# Fitting a minibinder to a strand edge of uridine kinase

An exposed β-strand poses a mixed chemical problem: its backbone offers hydrogen bonds with strict geometry, while the side chains around it can be oily or charged. This site on uridine kinase from Thermus thermophilus combined such a strand with a neighbouring helix and charged loops. All effects on binding described here, like the structures behind them, were computed and not measured.

Target sequence: MSAPKPFVIGIAGGTASGKTTLAQALARTLGERVALLPMDHYYKDLGHLPLEERLRVNYDHPDAFDLALYLEHAQALLRGLPVEMPVYDFRAYTRSPRRTPVRPAPVVILEGILVLYPKELRDLMDLKVFVDADADERFIRRLKRDVLERGRSLEGVVAQYLEQVKPMHLHFVEPTKRYADVIVPRGGQNPVALEMLAAKALARLARMGAA

Starting minibinder, 72 residues: MEREEKLRVLRETLERLRRRRGEPVVEVEVNDGDVFVIMADREDGLDLLEAFIDRFIEREDLDLDIIDINER

Structure prediction before any mutation:
């Protein structure tokens, strides 16, 4: 007896596009039927470096991510195996010692700014979503988050954005929009997008059960 | 346009898309503002469009236009 293959949804978009909000809302709506794997907890472990050096890293470049581990965990979930997801500390720019257990589920959500960039990840996906939000709104949301929640200075956020975030978005993130099956406007609190994606996932789950 | 006639138009558009060969590229405009672009494979794309029409039926505050980009 073989378990049905999970339905895999990729959700990408620029920093602060609302992609995470949409992915989390979809996961809450589908409950235990979803395993959510956010890629921004899969930065490479740089805990051996002093903070000053960790601050210089370009966290928006594809090389900043531990793609091998992310892919391993995604594939394990597809095989029905649980994983121990790393928990990244965004104030300290390093992995925390904590892990989050993620159980396999019939729907798997892969979410992150660069989840559509590697072909290896795209090949796992049944539905590819790109959340398309205006750049000025994304910057404002990112600025508020980084200053108010992550302990960053205004000047530091602006400098990082202009020197790293924006160039990496234009070079690596935005072009992956061409791989999307669905381009979702606005992001954030988009109940129509949530209802549509949930309905699609439920329809696929119903067909999996009837097979 | 009256909602009953709009529903008829949306259903006709969906049925036309079901009969077309290939994988349509469709825009769904919501409340004269948000535009979703659907380029999914045929089965997934039709499921998504059906979900939009179901939402139109359920919500009087929701208005939709479905535009087959290949027919523009």
């Amino acid at each position: 007896m073989s378990a049905p293959k999970p339905f895999v949804i990729g959700i990408a978009g620029g920093t602060a596009s609302g992609k995470t909000t949409l992915a989390q809302a979809l996961a809450r709506t589908l409950g235990e039927r979803v395993a959510l794997l956010p890629m921004d907890h899969y930065y490479k472990d740089l805990g051996h470096l002093p903070l000053e050096e960790r601050l210089r890293v370009n966290y928006d470049h594809p090389d900043a991510f531990d793609l091998a581990l992310y892919l391993e965990h995604a594939q394990a979930l597809l095989r029905g195996l649980p994983v121990e997801m790393p928990v990244y500390d965004f104030r300290a720019y390093t992995r925390s010692p904590r892990r989050t257990p993620v159980r396999p589920a019939p729907v798997v959500i892969l979410e992150g700014i660069l989840v559509l960039y590697p072909k290896e990840l795209r090949d796992l996906m049944d539905l590819k979503v790109f959340v398309d939000a205006d750049a000025d709104e994304r910057f404002i949301r990112r600025l508020k988050r980084d200053v108010l929640e992550r302990g960053r200075s205004l000047e530091g956020v602006v400098a990082q954005y202009l020197e790293q975030v924006k160039p990496m978005h234009l070079h690596f993130v935005e072009p992956t929009k061409r791989y999307a099956d669905v381009i979702v406007p606005r992001g954030g609190q988009n109940p129509v997008a949530l209802e549509m994606l949930a309905a699609k996932a439920l329809a696929r789950l119903a067909r999996m059960g009837a097979a | 346009m009256e909602r009953e006639e709009k529903l008829r138009v949306l259903r006709e558009t969906l049925e036309r898309l079901r009969r077309r060969r290939g994988e349509p590229v469709v825009e769904v405009e919501v409340n004269d503002g948000d535009v979703f672009v659907i380029m999914a494979d045929r089965e997934d794309g039709l499921d998504l469009l059906e979900a939009f029409i179901d939402r139109f039926i359920e919500r009087e505050d929701l208005d939709l236009d479905i535009i087959d980009i290949n027919e523009r």

In the starting model, the binder's second strand paired with the target backbone at Asp181 and Ile183, and its second helix lay against target Val192, Glu195, Met196 and Lys200. Each candidate was compared with its parent, the best design up to that point.

## The helix contact and the paired strand

The Asp44Val candidate ranked higher than the starting design and became the parent. On the binder's second helix, Asp44 had formed a salt bridge with target Lys200, whereas valine rested against target Asp181. Binder Leu48 also gained contact with target Leu127 and Asp181, although binder Ala40 lost its backbone hydrogen bond. Removing a negative charge near Asp181 plausibly outweighed the lost ion pair.

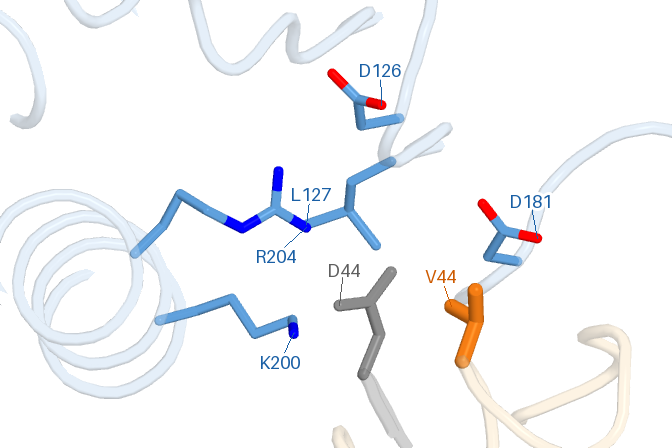
Asp44Val is shown near target Leu127, Asp181 and Lys200, with the old side chain gray, the new one orange and target residues blue. Throughout, dashed lines are the polar contacts of just the one model drawn; only those that persist from model to model count as bonds in the text.

Arg16Glu ranked far lower. Arg16, on the binder's first helix, had no persistent contact with the target, and the mutant could not be placed reliably. The charge reversal may have disturbed the binder itself, but the contacts offered no explanation.

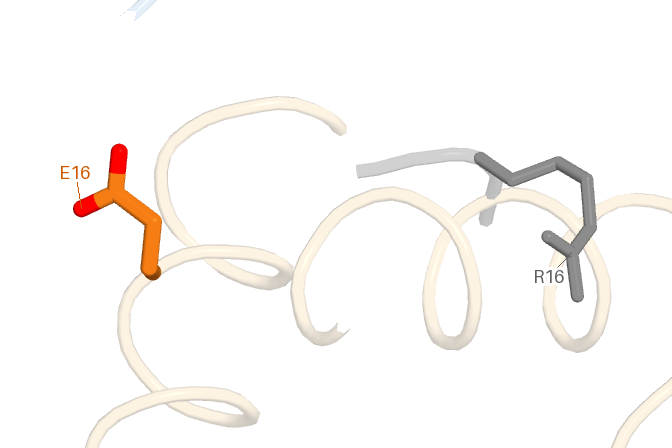
Arg16Glu is shown with the old binder overlaid on the new pose and no target residue near enough to draw.

With Met39His/Ala40Val, predicted affinity decreased sharply. In the parent, Met39 on the pairing strand made a backbone hydrogen bond with target Asp181 and touched Ile183, while Ala40 in the following loop leaned on Asp181. The candidate had no dependable bound arrangement, and this pair alone could not show which mutation was responsible.

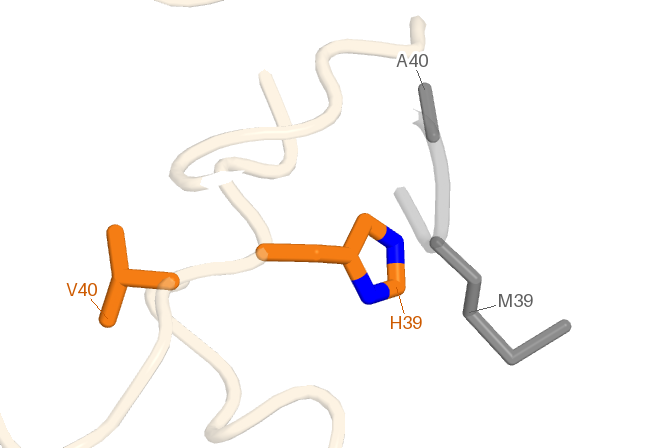
Met39His/Ala40Val is shown with the old binder superimposed on the new pose, without any target residue in range.

Asp34Trp/Met39Lys probably ranked lower. At one end of the binder strand, tryptophan touched target Pro185, Arg186 and Asn190 but gave up the aspartate's salt bridge to Arg186. At the other, lysine kept the backbone pairing and added hydrogen bonds to the target backbone at Arg178 and Ala180. These gains may not have repaid the lost salt bridge and binder Leu48's separation from target Leu127 and Asp181.

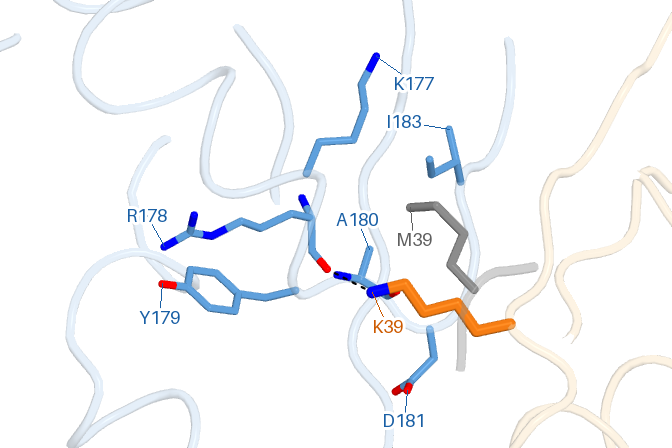
Met39Lys is shown beside target Arg178, Ala180, Asp181 and Ile183.

Asp34Gln/Arg59His left the ranking essentially unchanged, and the parent was kept. Glutamine stayed against target Pro185 and exchanged the Arg186 salt bridge for a hydrogen bond to Asn190. In the loop after the binder's second helix, histidine only grazed target Glu195, formerly Arg59's partner. Binder Arg55 formed a salt bridge with that glutamate instead, which may have compensated.

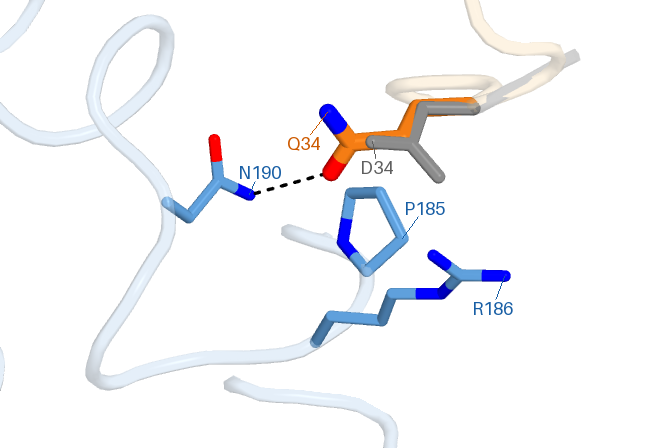
Asp34Gln is shown with target Pro185, Arg186 and Asn190.

Predicted affinity decreased with Asp47Gln. On the binder's second helix, a salt bridge to target Lys200 became a hydrogen bond. The binder also shifted, and its Phe36 lost contact with target Val184 and Val192. Although new contacts appeared elsewhere, the charge pair seemed to have helped hold the parent in a more favorable position.

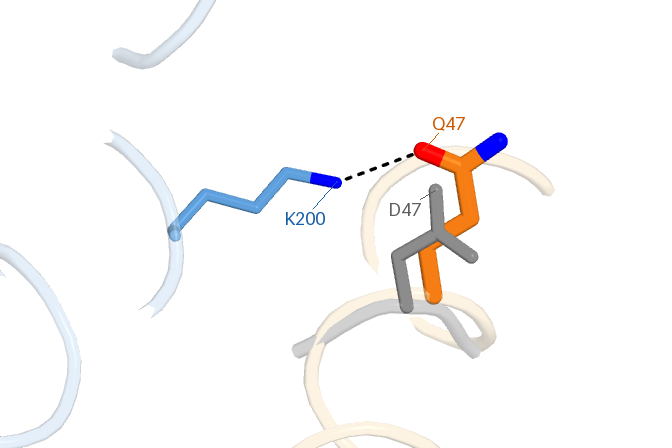
Asp47Gln is shown next to target Lys200.

Val37Thr ranked far below the parent. Val37, in the middle of the binder strand, had both hydrogen-bonded to target Ile183 through its backbone and packed against it; the mutant yielded no trustworthy complex. Threonine has nearly valine's shape but replaces a methyl with a hydroxyl, suggesting that polarity was poorly tolerated here.

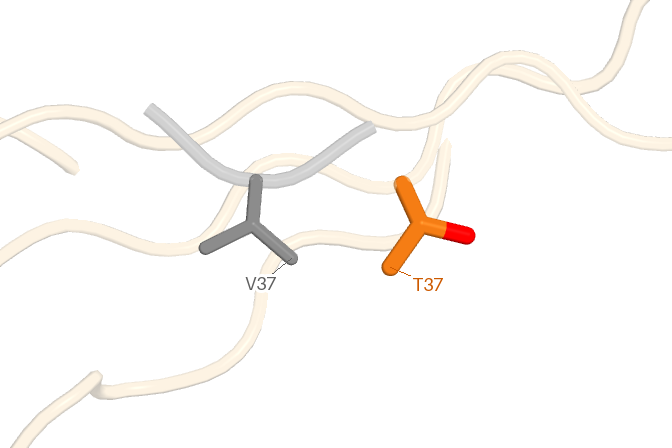
Val37Thr is shown with the old binder laid over the new pose and no target residue close enough to include.

## The helix face and outlying positions

Val44Ile/Arg55Met ranked higher, and both mutations were carried forward. Where valine had touched only target Asp181, the larger isoleucine also reached Phe7, Leu127 and Lys200. Farther along the binder helix, methionine kept arginine's contact with target Glu195 and added Val192 and Met196. Binder Arg42 also gained a salt bridge to target Asp181. Broader nonpolar packing was a likely cause, though neither mutation could be credited separately.

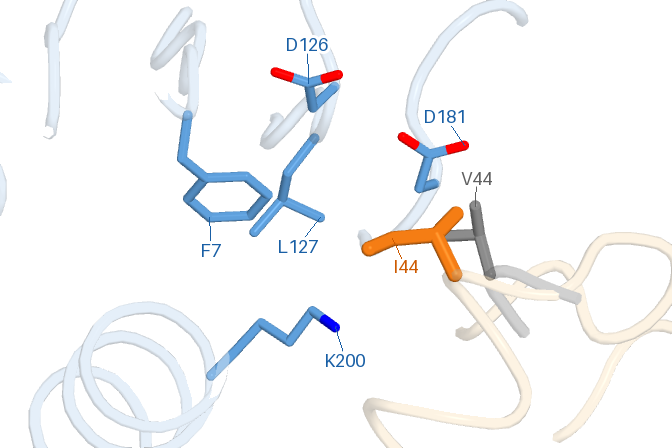
Val44Ile is shown among target Phe7, Asp126, Leu127, Asp181 and Lys200.

Glu23Asp/Asn70Val ranked lower than this new parent. Neither binder loop position contacted the target steadily, before or after. Even so, the strand contacts rearranged, with binder Asp34 leaving target Pro185 and binder Phe36 leaving Val184 and Pro185. The effect appeared indirect, and its origin was unclear.

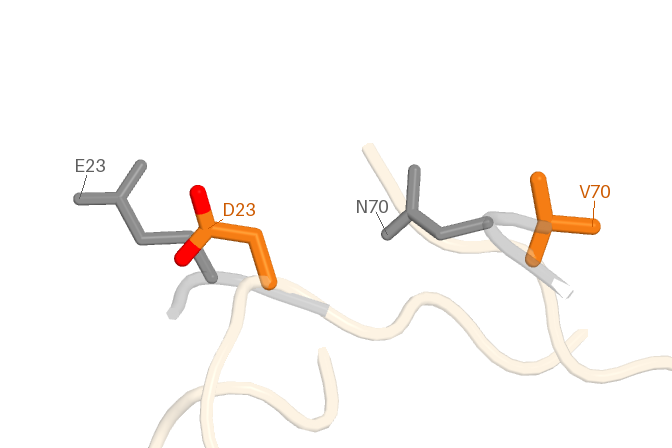
Glu23Asp/Asn70Val is shown with no target residue within drawing distance.

For Glu27Asp/Met39His, the decrease in predicted affinity was large. Glu27, on the binder's first strand, had no lasting target contact, while Met39 had touched target Asp181 and paired with its backbone. No reliable placement emerged, so there were no new contacts to explain the loss.

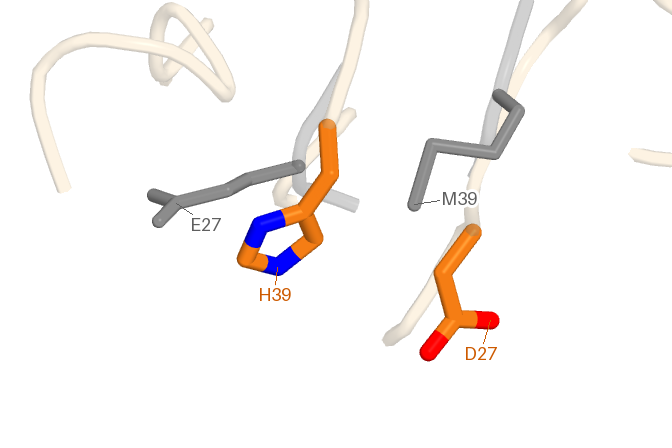
Glu27Asp/Met39His is shown with the old binder aligned onto the new pose and no target residue nearby to draw.

Arg42Tyr/Phe52Tyr ranked far lower. In the binder loop, Tyr42 lost arginine's salt bridge to target Asp181 and found no steady partner. On the helix, Tyr52 retained target Met196 but lost Val192. Either the missing charge pair or a hydroxyl introduced beside a nonpolar patch could have been costly, and binder Val37 and Ile38 also lost packing along the target strand.

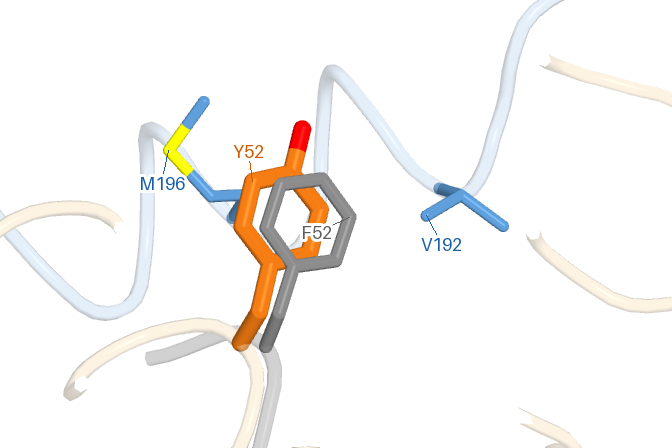
Phe52Tyr is shown with target Val192 and Met196.

Val37Leu/Ile44Arg brought a steep decrease in predicted affinity. Leucine preserved valine's backbone pairing and packing with target Ile183. Arginine lost isoleucine's contacts with target Phe7, Leu127 and Lys200, instead hydrogen-bonding to the Asp126 backbone and forming a salt bridge with Asp181, which binder Arg42 relinquished. It also came close to the positive charge of target Lys128. Lost packing and repulsion offered a reasonable explanation, although a cost from leucine could not be excluded.

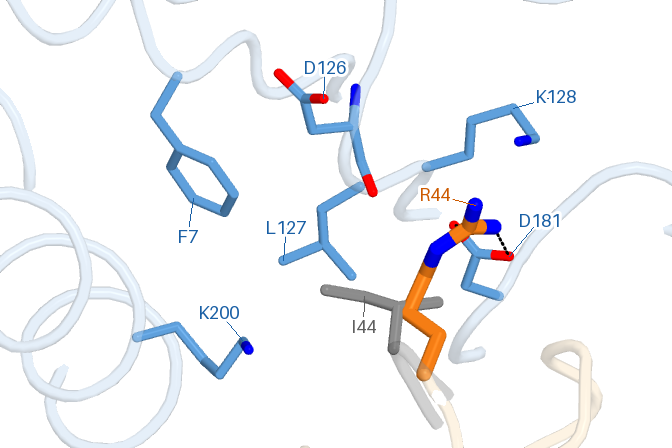
Ile44Arg is shown amid target Phe7, Asp126, Leu127, Lys128, Asp181 and Lys200.

## Strand side chains and the patch around target Met196

Met39His alone ranked about level with the parent and was not adopted. Histidine kept the backbone hydrogen bond to target Asp181 while losing methionine's packing there, so that packing seemed dispensable. This pointed to Glu27Asp, alone or in combination with histidine, as the source of that pair's earlier drop. It cast similar suspicion on Ala40Val, less firmly because the parent had differed.

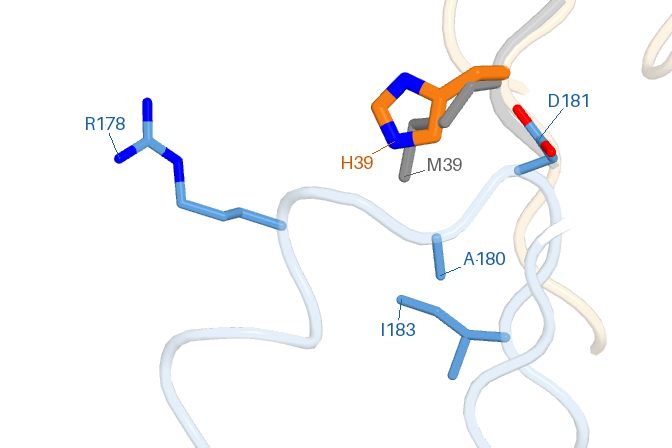
Met39His is shown near target Arg178, Ala180, Asp181 and Ile183.

Predicted affinity held roughly steady with Phe36Met/Arg59Asn, and the parent remained. On the binder strand, methionine kept target Val184, Ala193 and Met196, trading Pro185 and Val192 for Val182 and Leu197. Asn59 lost the salt bridge to target Glu195. A flexible nonpolar chain apparently could stand in for the ring, although opposing effects of the two mutations might have cancelled.

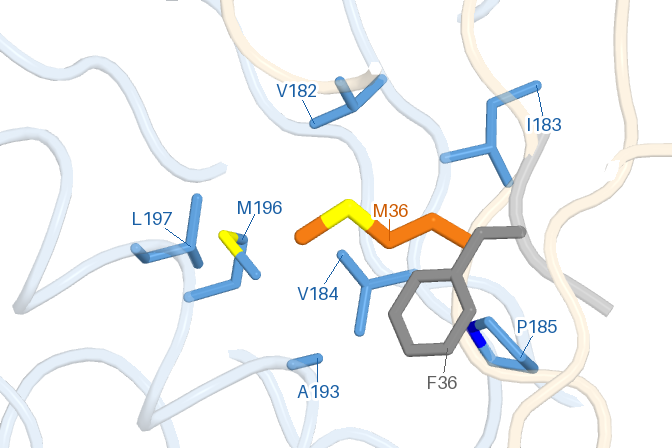
Phe36Met is shown with target Val182, Val184, Pro185, Ala193, Met196 and Leu197.

Met39His/Phe52Leu ranked slightly higher and was retained. His39 again kept the backbone bond to target Asp181 without methionine's packing, and Leu52 on the binder helix touched target Met196 but no longer Val192. Because Met39His alone had made little difference, the small gain probably came from leucine or from the combination. A smaller aliphatic side chain may have fitted more easily, but the contacts did not show why.

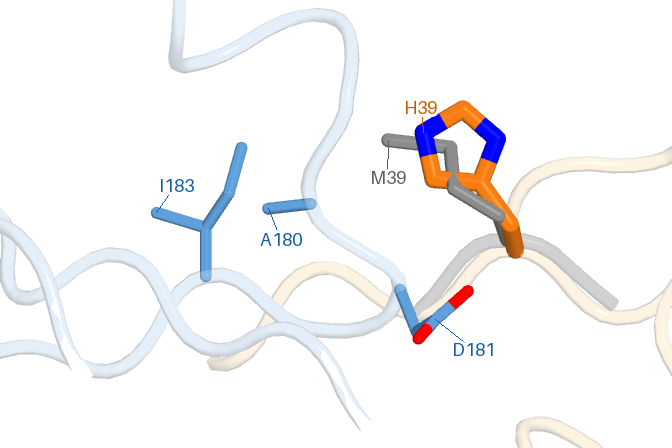
Met39His is shown alongside target Ala180, Asp181 and Ile183.

## The whole interface

The best design overall carried Met39His/Asp44Ile/Phe52Leu/Arg55Met relative to the start. It ranked far higher than the starting design, and its interface was predicted with confidence.

Final sequence: MEREEKLRVLRETLERLRRRRGEPVVEVEVNDGDVFVIHADREIGLDLLEALIDMFIEREDLDLDIIDINER

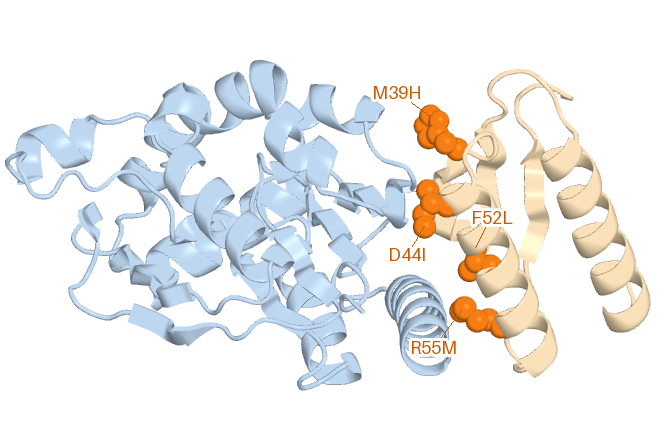
The final complex is shown with the target pale blue, the binder pale orange and the side chains that differ from the start as orange spheres.

The predictions favored a binder strand paired with target Ile183 and Asp181 through the backbones of binder positions 37 and 39. Nonpolar valine suited position 37, while 39 accepted methionine or histidine. At binder position 36, a sizeable hydrophobic side chain, phenylalanine or apparently methionine, covered target Val184, Ala193 and Met196.

On the binder helix, they favored nonpolar side chains: Ile44 toward target Phe7 and Leu127, and Leu48, Leu52 and Met55 around target Met196. Beside this patch, they preferred an acid at binder position 47 facing target Lys200. The best design also kept binder Arg42 against target Asp181, whereas the salt bridges from binder positions 34 and 59 appeared replaceable.

The predictions argued against threonine at binder position 37, loss of the charge at 47 and, less directly, either charge at 44 or tyrosines at 42 and 52 together. They also counselled care away from the interface, where reversing the charge of binder Arg16 was enough to lose a reliable modelled complex.